Mutational analysis of a nanobody against sporulation protein YqfC

Exposed β-strands pose a mixed chemical problem: nonpolar side chains lie beside charged ones and backbone groups, so a binder must cover the former without leaving the latter short of partners. The target here is sporulation protein YqfC from Eubacteriales, possibly a single domain of it. All structures and outcomes are computed, and none has been measured in the laboratory.

Target sequence: MKKDMKDKKKEWVLGVMSSLEVPQETVLDIPIISFIGNREIAIENFISIVQYEEDIIRLNTTCGELAIEGKNLEAKSMDSEQIHIKGKIQSVSYGQKG

Starting nanobody (VHH): QVQLVESGGGLVQAGGSLRLSCAASGSISSNNYMGWYRQAPGKQRELVATINSLGQTYYADSVKGRFTISRDNAKNTVYLQMNSLKPEDTAVYYCRHLQFVDGPLHEYWGQGTQVTVSS

Here is the predicted structure of the unmutated complex.
Amino acid sequence: MKKDMKDKKKEWVLGVMSSLEVPQETVLDIPIISFIGNREIAIENFISIVQYEEDIIRLNTTCGELAIEGKNLEAKSMDSEQIHIKGKIQSVSYGQKG
Amino acid sequence: QVQLVESGGGLVQAGGSLRLSCAASGSISSNNYMGWYRQAPGKQRELVATINSLGQTYYADSVKGRFTISRDNAKNTVYLQMNSLKPEDTAVYYCRHLQFVDGPLHEYWGQGTQVTVSS
Repeated sequence: MKKDMKDKKKEWVLGVMSSLEVPQETVLDIPIISFIGNREIAIENFISIVQYEEDIIRLNTTCGELAIEGKNLEAKSMDSEQIHIKGKIQSVSYGQKG
Repeated sequence: QVQLVESGGGLVQAGGSLRLSCAASGSISSNNYMGWYRQAPGKQRELVATINSLGQTYYADSVKGRFTISRDNAKNTVYLQMNSLKPEDTAVYYCRHLQFVDGPLHEYWGQGTQVTVSS
């Protein structure tokens, strides 16, 4: 189930990016950010954790440093491809592309 | 399982310096994140400084320019050099270790080392 949903997300992203004439190898490396309301966020294709606090989590990505601000933030699960964060999400922002 | 041992705390006059150490042992992954936090009596624990496995650092505004975090990956040890100490820096200082493996994040805390800065 989770692997099937990941494959469907990839196909959708590749379809959108092809219509925008974006190179596919660049698309496959970029972060994919998914929300469930304001209580969960999943980030696929992140590089590393820069900062991990209950009010801010910062991640390195190919699109720059992703800052997730909120309250009671906690990484629910993590693997080599994604991190799944729970809590009250107040803002998500990018820094400059690294 | 990771164990953390803090050292280097003590009593120091205002304007002085201390160097804290946190040695990590056990099953340590190469992709980890360590930091120093402090808690003064009657206050919530607060961030002081963090460092990841790539050497990227972050500092609380209250310690920028005075404190320096560093690490020795061969010894799995993190250091906090504290200069120009103020009475407001008085707290128990805790070492924190996060490591990234498939599945849940693993978080470990040390037992703390007391830092007391007299005026």

Residues are numbered sequentially along each chain, without an antibody numbering scheme. All mutations are in the binder. Each mutant is made from, and compared with, the parent sequence, meaning the best design up to that point. The starting nanobody has no reliably modelled position on the target.

(1) With Y33V in CDR1 and R96N in CDR3, predicted binding is reduced. The mutations remove an aromatic ring and a positive charge from the binder. Neither the parent sequence nor the mutant docks convincingly, so the loss cannot be traced to a contact.

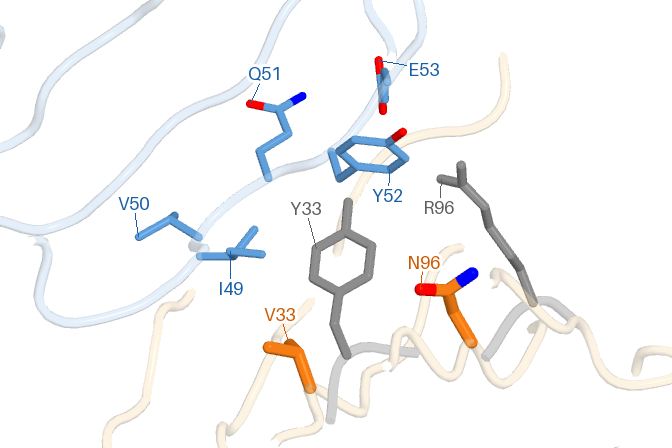
Y33V and R96N with target Ile49 to Glu53, showing old side chains in gray, new ones in orange and target residues in blue. Only one of the repeated predictions is pictured each time, with dashes for its possible hydrogen bonds; the description keeps to bonds found in a majority of the models.

(2) The combination of N31R in CDR1 with L98H and P104E in CDR3 is disfavored by the calculation. It adds two charges, makes a hydrophobic position polar and removes a proline's restraint on the loop. The binder's placement stays uncertain, leaving the cause open.

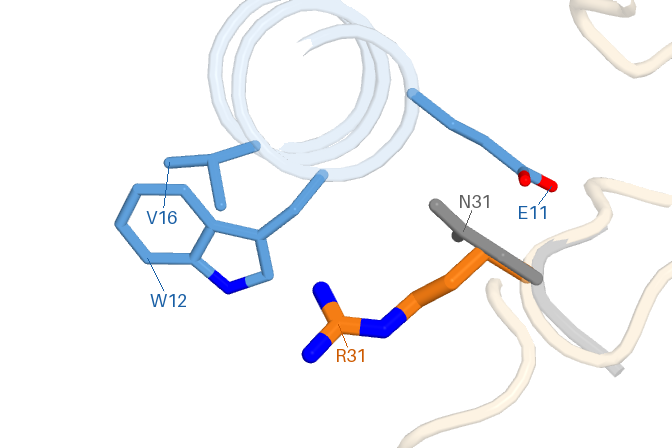
N31R with target Glu11, Trp12 and Val16, the old binder superimposed on the new pose.

(3) D102G, in CDR3, leaves predicted binding essentially unchanged. Trading a carboxylate for a more flexible backbone produces no well-defined complex, and the starting sequence remains the parent.

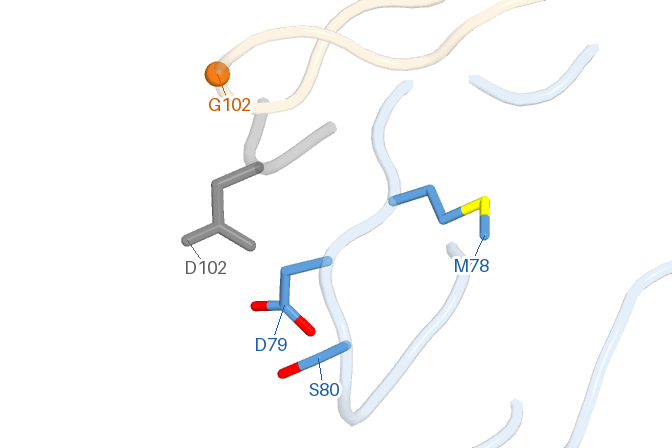
D102G with target Met78, Asp79 and Ser80.

(4) The mutant carrying Y58R in CDR2 and L105P in CDR3 is predicted to bind much more tightly, and a defined complex appears. Binder Arg58 packs against and hydrogen-bonds to target Gln51 and forms a salt bridge with Glu65, although it lies near the like charge of the target's own Arg58. Binder Pro105 rests on target Ala75 and may stiffen CDR3. Their contributions cannot be separated, and both are carried forward.

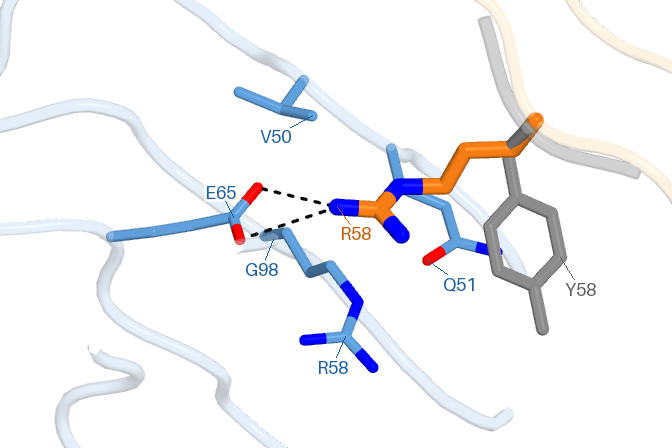
Y58R with target Val50, Gln51, Arg58 and Glu65.

(5) Q56D, in CDR2, greatly improves predicted binding. Binder Gln56 only grazes target Ser48 and Val50, whereas Asp56 forms a salt bridge with target Lys97. Since this is the only mutation, the gain belongs to the aspartate, plausibly because a short, charged side chain finds a polar partner that the glutamine lacks. It joins the parent sequence.

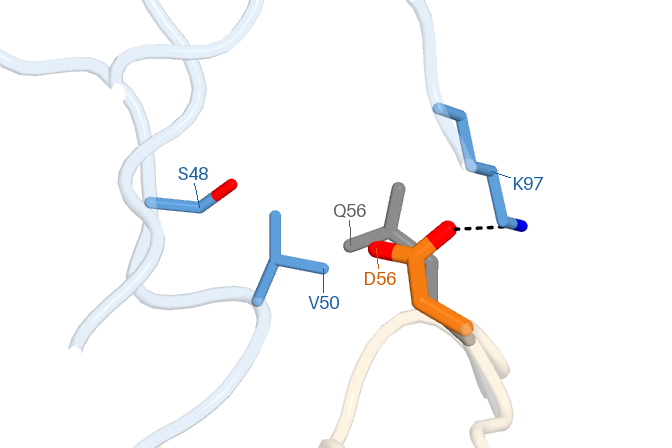
Q56D with target Ser48, Val50 and Lys97.

(6) D56E in CDR2, together with R96A and G103Q in CDR3, is strongly disfavored by the calculation, and the complex is no longer well defined. In the parent sequence, binder Asp56 pairs with target Lys97, Arg96 engages target Glu53 and the backbone of Tyr52, and Gly103 makes a main-chain hydrogen bond with target Met78. Glutamate keeps the charge but lengthens its reach, alanine cannot replace arginine's bonds, and glutamine may restrict the loop's backbone. Any of these could be responsible.

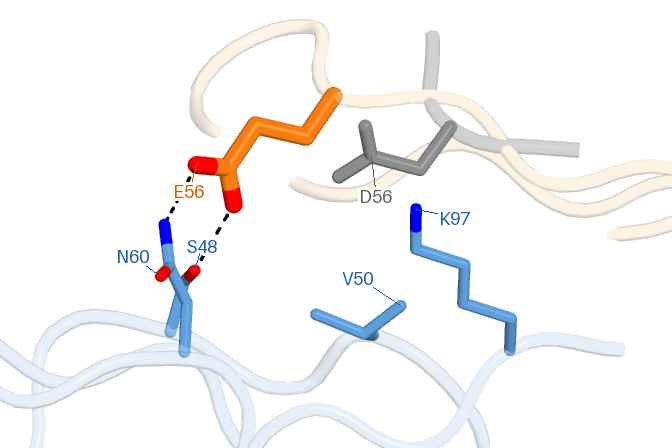
D56E with target Ser48, Val50, Asn60 and Lys97.

(7) Predicted binding falls sharply with Y33F in CDR1 and R96F in CDR3, and no reliable placement remains. In the parent sequence, binder Tyr33 packs on target Gln51 and Tyr52, and both Tyr33 and Arg96 make polar bonds to target Glu53 and the Tyr52 backbone. Phenylalanine side chains cannot donate hydrogen bonds, so the double mutation probably leaves this patch short of partners.

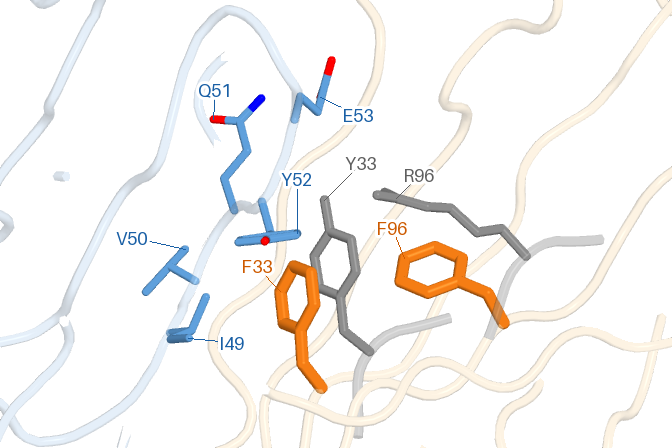
Y33F and R96F with target Ile49 to Glu53.

(8) The CDR2 double mutant T57W, R58Q is predicted to bind far more weakly. Binder Trp57 packs on target Lys97, which the threonine hardly reaches. Gln58 lies on target Val50, giving up the arginine's salt bridge with Glu65 and its packing on Gln51 and Arg58. Binder Asp56 exchanges Lys97 for hydrogen bonds to target Ser48 and Asn60, while the binder's Tyr33 and Asp102 lose a bond to target Glu53 and packing on Asp79, respectively. The new contacts apparently do not offset these losses.

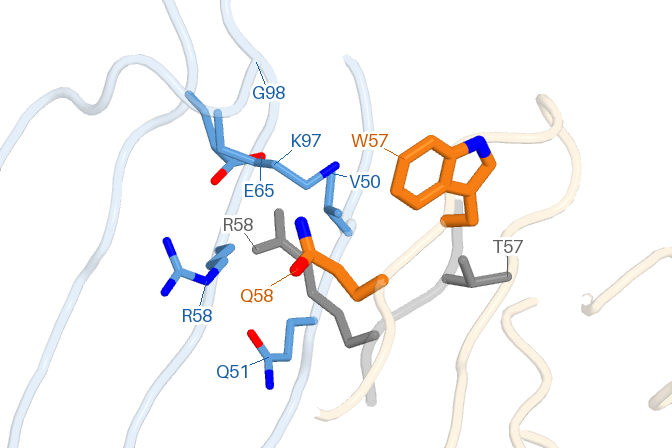
T57W and R58Q with target Val50, Gln51, Arg58, Glu65 and Lys97.

(9) Y33R in CDR1 with R58E in CDR2 greatly reduces predicted binding and leaves the docking uncertain. Binder position 33 loses the ring that lies on target Gln51 and Tyr52. The charge reversal at binder position 58 might suit target Arg58, but it would replace the salt bridge to Glu65 with repulsion. Neither effect is isolated.

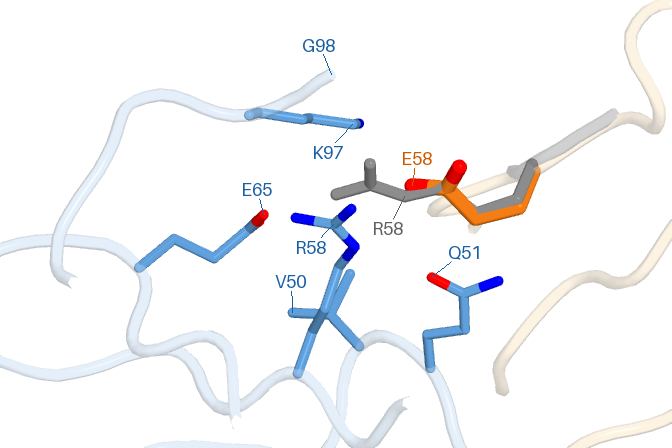
R58E with target Gln51, Arg58 and Glu65, the mutant superimposed on the earlier design's pose.

(10) On its own, P105K in CDR3 is heavily disfavored by the calculation. Binder Pro105 packs on target Tyr52 and Ala75, whereas lysine keeps Tyr52, leaves Ala75 and forms a salt bridge with Glu74. Elsewhere, binder Tyr33 gains packing on target Ile49 and Val50, and Asn52 bonds to target Ser48. However, the binder's Tyr33 and Leu47 lose interactions with target Glu53, and Phe100 stops packing on Tyr52. Proline's compact, rigid ring seems to be worth more here than an added ion pair.

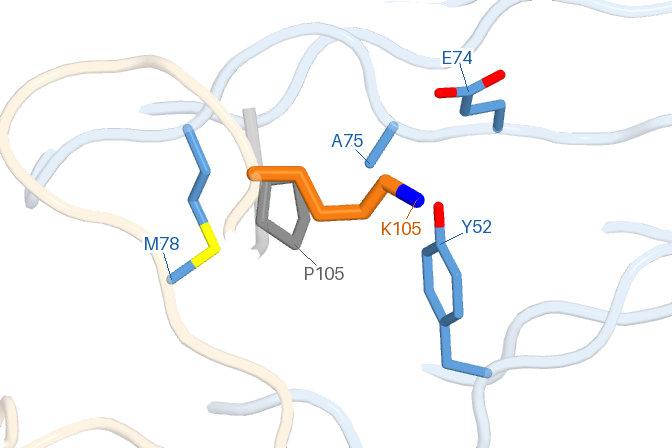
P105K with target Tyr52, Glu74, Ala75 and Met78.

(11) With F100W and P104I, both in CDR3, the nanobody is predicted to bind much more weakly. Binder Trp100 retains the phenylalanine's contacts with target Ile49, Tyr52 and Met78 and adds Ala75. Ile104 has no persistent contact, where proline brushes target Ala75 to Ser77. Despite some new contacts elsewhere, binder Tyr33, Asp56 and Asp102 lose interactions with target Glu53, Lys97 and Asp79, respectively. The larger ring or the missing proline may shift the binder as a whole.

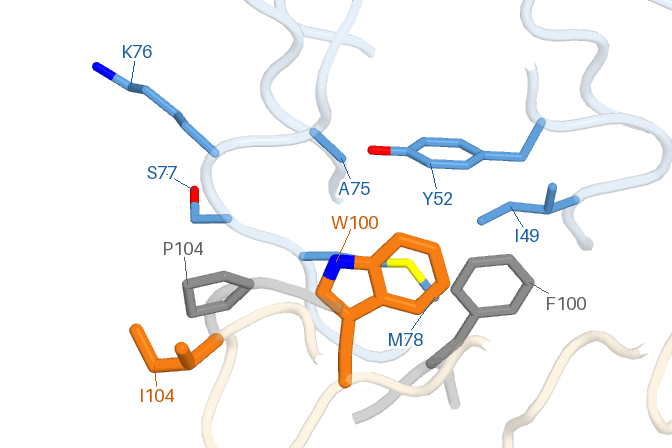
F100W and P104I with target Ile49, Tyr52 and Ala75 to Met78.

(12) D56N in CDR2 and P104Y in CDR3 together lower predicted binding substantially, with no dependable pose. Asparagine keeps the size of binder Asp56 but lacks the charge that pairs with target Lys97. Tyrosine puts a large ring where binder Pro104 only skims the target. Lost charge and altered loop shape are both plausible causes.

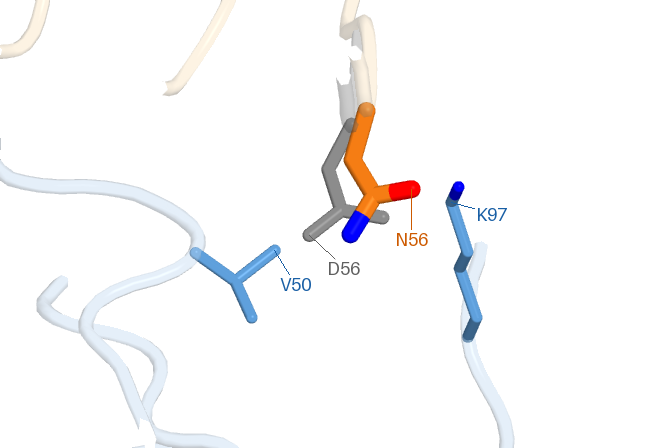
D56N with target Val50 and Lys97, the mutant superimposed on the earlier design's pose.

(13) Combining Y33I in CDR1 with T57K and R58Y in CDR2 markedly reduces predicted binding. Binder Ile33 packs on target Ile49 and Gln51 without the tyrosine's hydrogen bonds. Tyr58 keeps the packing on target Gln51 and Arg58 but cannot form the Glu65 salt bridge. Binder Lys57 finds no lasting partner and may be repelled by target Lys97, which the threonine lightly touches. Binder Asp56 trades Lys97 for target Asn60, and the binder's Leu47 and Asp102 also lose packing.

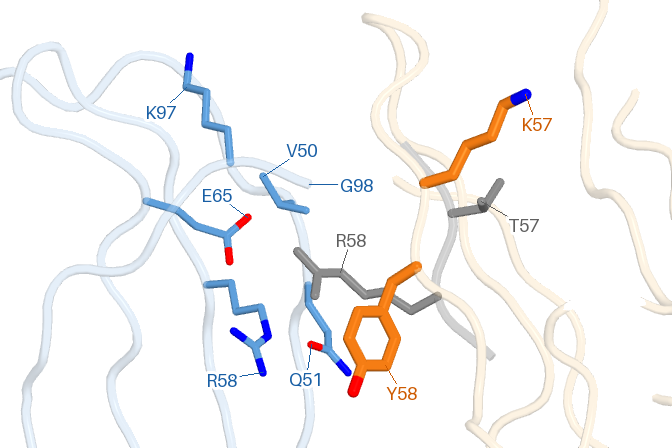
T57K and R58Y with target Val50, Gln51, Arg58, Glu65 and Lys97.

(14) T50R in CDR2, with F100Y and G103M in CDR3, is strongly disfavored by the calculation, and the binder loses its defined position. Arginine adds bulk where binder Thr50 just reaches target Glu53. Tyrosine brings a hydroxyl to the ring that packs on target Ile49, Tyr52 and Met78, and methionine replaces the glycine bonded to the Met78 backbone. Crowding is a possible explanation, but no single mutation can be blamed.

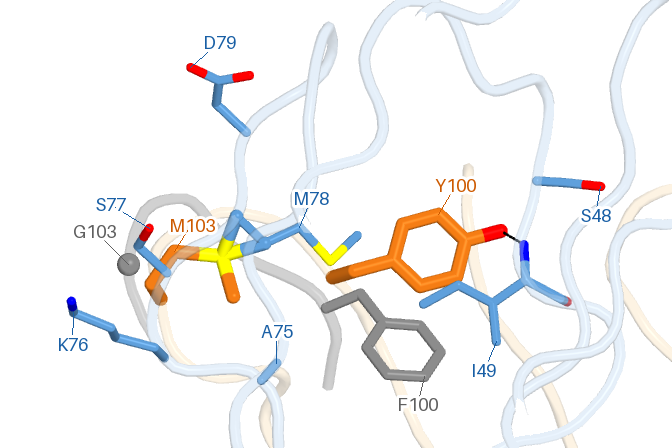
F100Y and G103M with target Ser48, Ile49 and Ala75 to Asp79.

(15) With Y33L in CDR1, R58Y in CDR2 and Q99A in CDR3, predicted binding is improved. Binder Leu33 gives up the tyrosine's hydrogen bonds and packs on target Val50 and Gln51. Binder Tyr58 covers the same two residues and packs against and hydrogen-bonds to target Arg58, removing the like-charge pairing at the cost of the Glu65 salt bridge. Position 99 makes no regular contact before or after.

Nearby, binder Thr50 and Asn52 gain hydrogen bonds to the target's Val50 backbone and Ser48, respectively, and binder Leu47 moves from target Glu53 to Gln51. Binder Asp56 loses target Lys97 and now bonds to Ser48 and Asn60, while Phe100 leaves target Tyr52. The binder appears to settle differently against the strand. Because mutant 13 also carries R58Y, the tyrosine's value probably depends on the accompanying mutations. All three are carried forward.

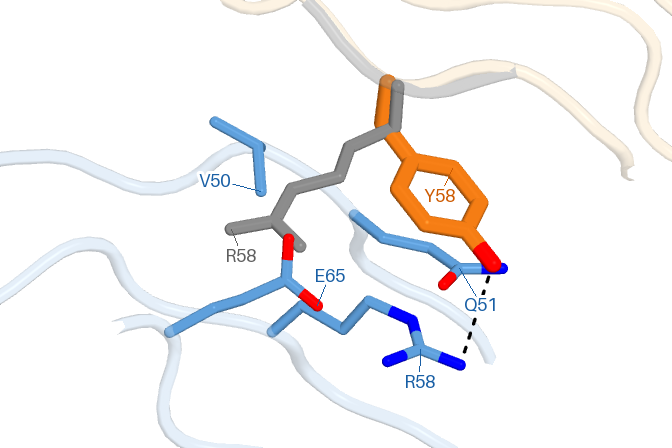
R58Y with target Val50, Gln51, Arg58 and Glu65, the old binder superimposed on the new pose.

(16) The CDR2 pair D56W and Y58T is predicted to bind far more weakly. Binder Trp56 packs on target Val50 and Asn60 but forfeits the aspartate's hydrogen bonds to Ser48 and Asn60. Thr58 touches only Val50, apparently too short to reach target Gln51 and Arg58. In CDR3, binder Gly103 and Pro105 regain contacts with target Met78 and Ala75, while Pro104 leaves Glu74. Added nonpolar bulk does not seem to compensate for the lost polar bonds.

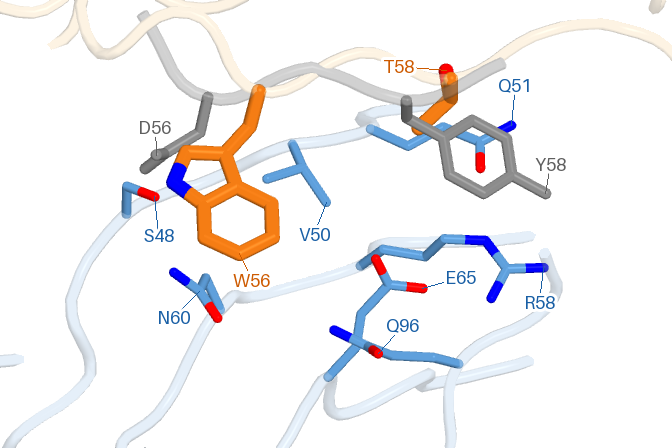
D56W and Y58T with target Ser48, Val50, Gln51, Arg58 and Asn60.

(17) L54P in CDR2, with D102E and P104A in CDR3, causes a large drop in predicted binding. Binder position 54 loses its light contact with target Ile47 and Ser48. Glu102 lacks the aspartate's hydrogen bond to the target's Met78 backbone, perhaps because of its extra length. Ala104 only grazes target Ala75, whereas proline packs on Glu74. All three positions lose contact, and their shares are unresolved.

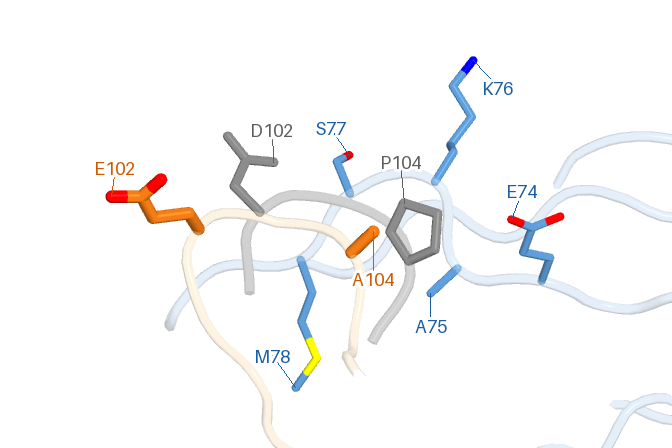
D102E and P104A with target Glu74 to Met78.

Mutant 15 is the best design overall, with a confidently modelled interface and much stronger predicted binding than the starting nanobody. It differs from the start by Y33L, Q56D, Q99A and L105P, position 58 having returned to tyrosine.

Final sequence: QVQLVESGGGLVQAGGSLRLSCAASGSISSNNLMGWYRQAPGKQRELVATINSLGDTYYADSVKGRFTISRDNAKNTVYLQMNSLKPEDTAVYYCRHLAFVDGPPHEYWGQGTQVTVSS

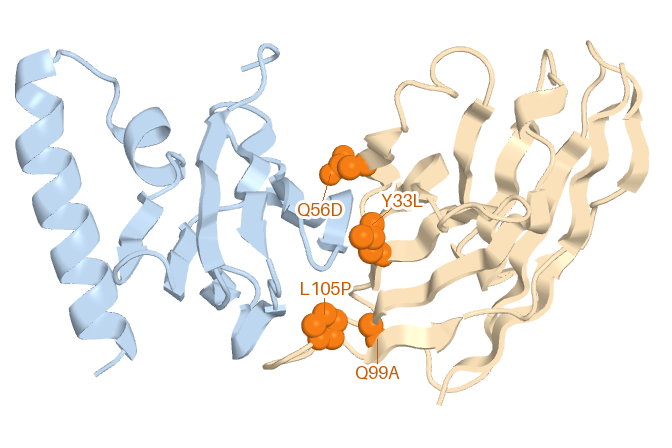
The final complex, with the target in pale blue, the binder in pale orange and side chains that differ from the start as orange spheres.

The predictions favor a binder that follows target Ser48 to Glu53, alternating packing with hydrogen bonds. Binder Leu33, Leu47 and Tyr58 cover the Val50 and Gln51 patch, with the neutral tyrosine also bonding to target Arg58. Small polar residues, binder Thr50 and Asn52, engage the strand's backbone. A short acid is favored at binder position 56, which meets target Ser48 and Asn60 or, in earlier designs, Lys97. Target Glu53 takes a salt bridge from binder Arg96 and a hydrogen bond from framework Tyr37.

In CDR3, the favored arrangement places hydrophobic Leu98 and Pro105 on target Tyr52, Phe100 on Ile49 and Met78, and Pro104 on Glu74, with Asp102 bonded to the Met78 backbone.

The calculations argue against lysine in place of binder Pro105, even though it adds a salt bridge. They also disfavor every mutant that replaces Asp56, Arg96, Phe100, Gly103 or Pro104, or enlarges Thr57, although those mutations occur only in combinations. Overall, the predictions favor side chains that fit together along the strands over extra bulk or an ion pair gained at the expense of neighboring contacts.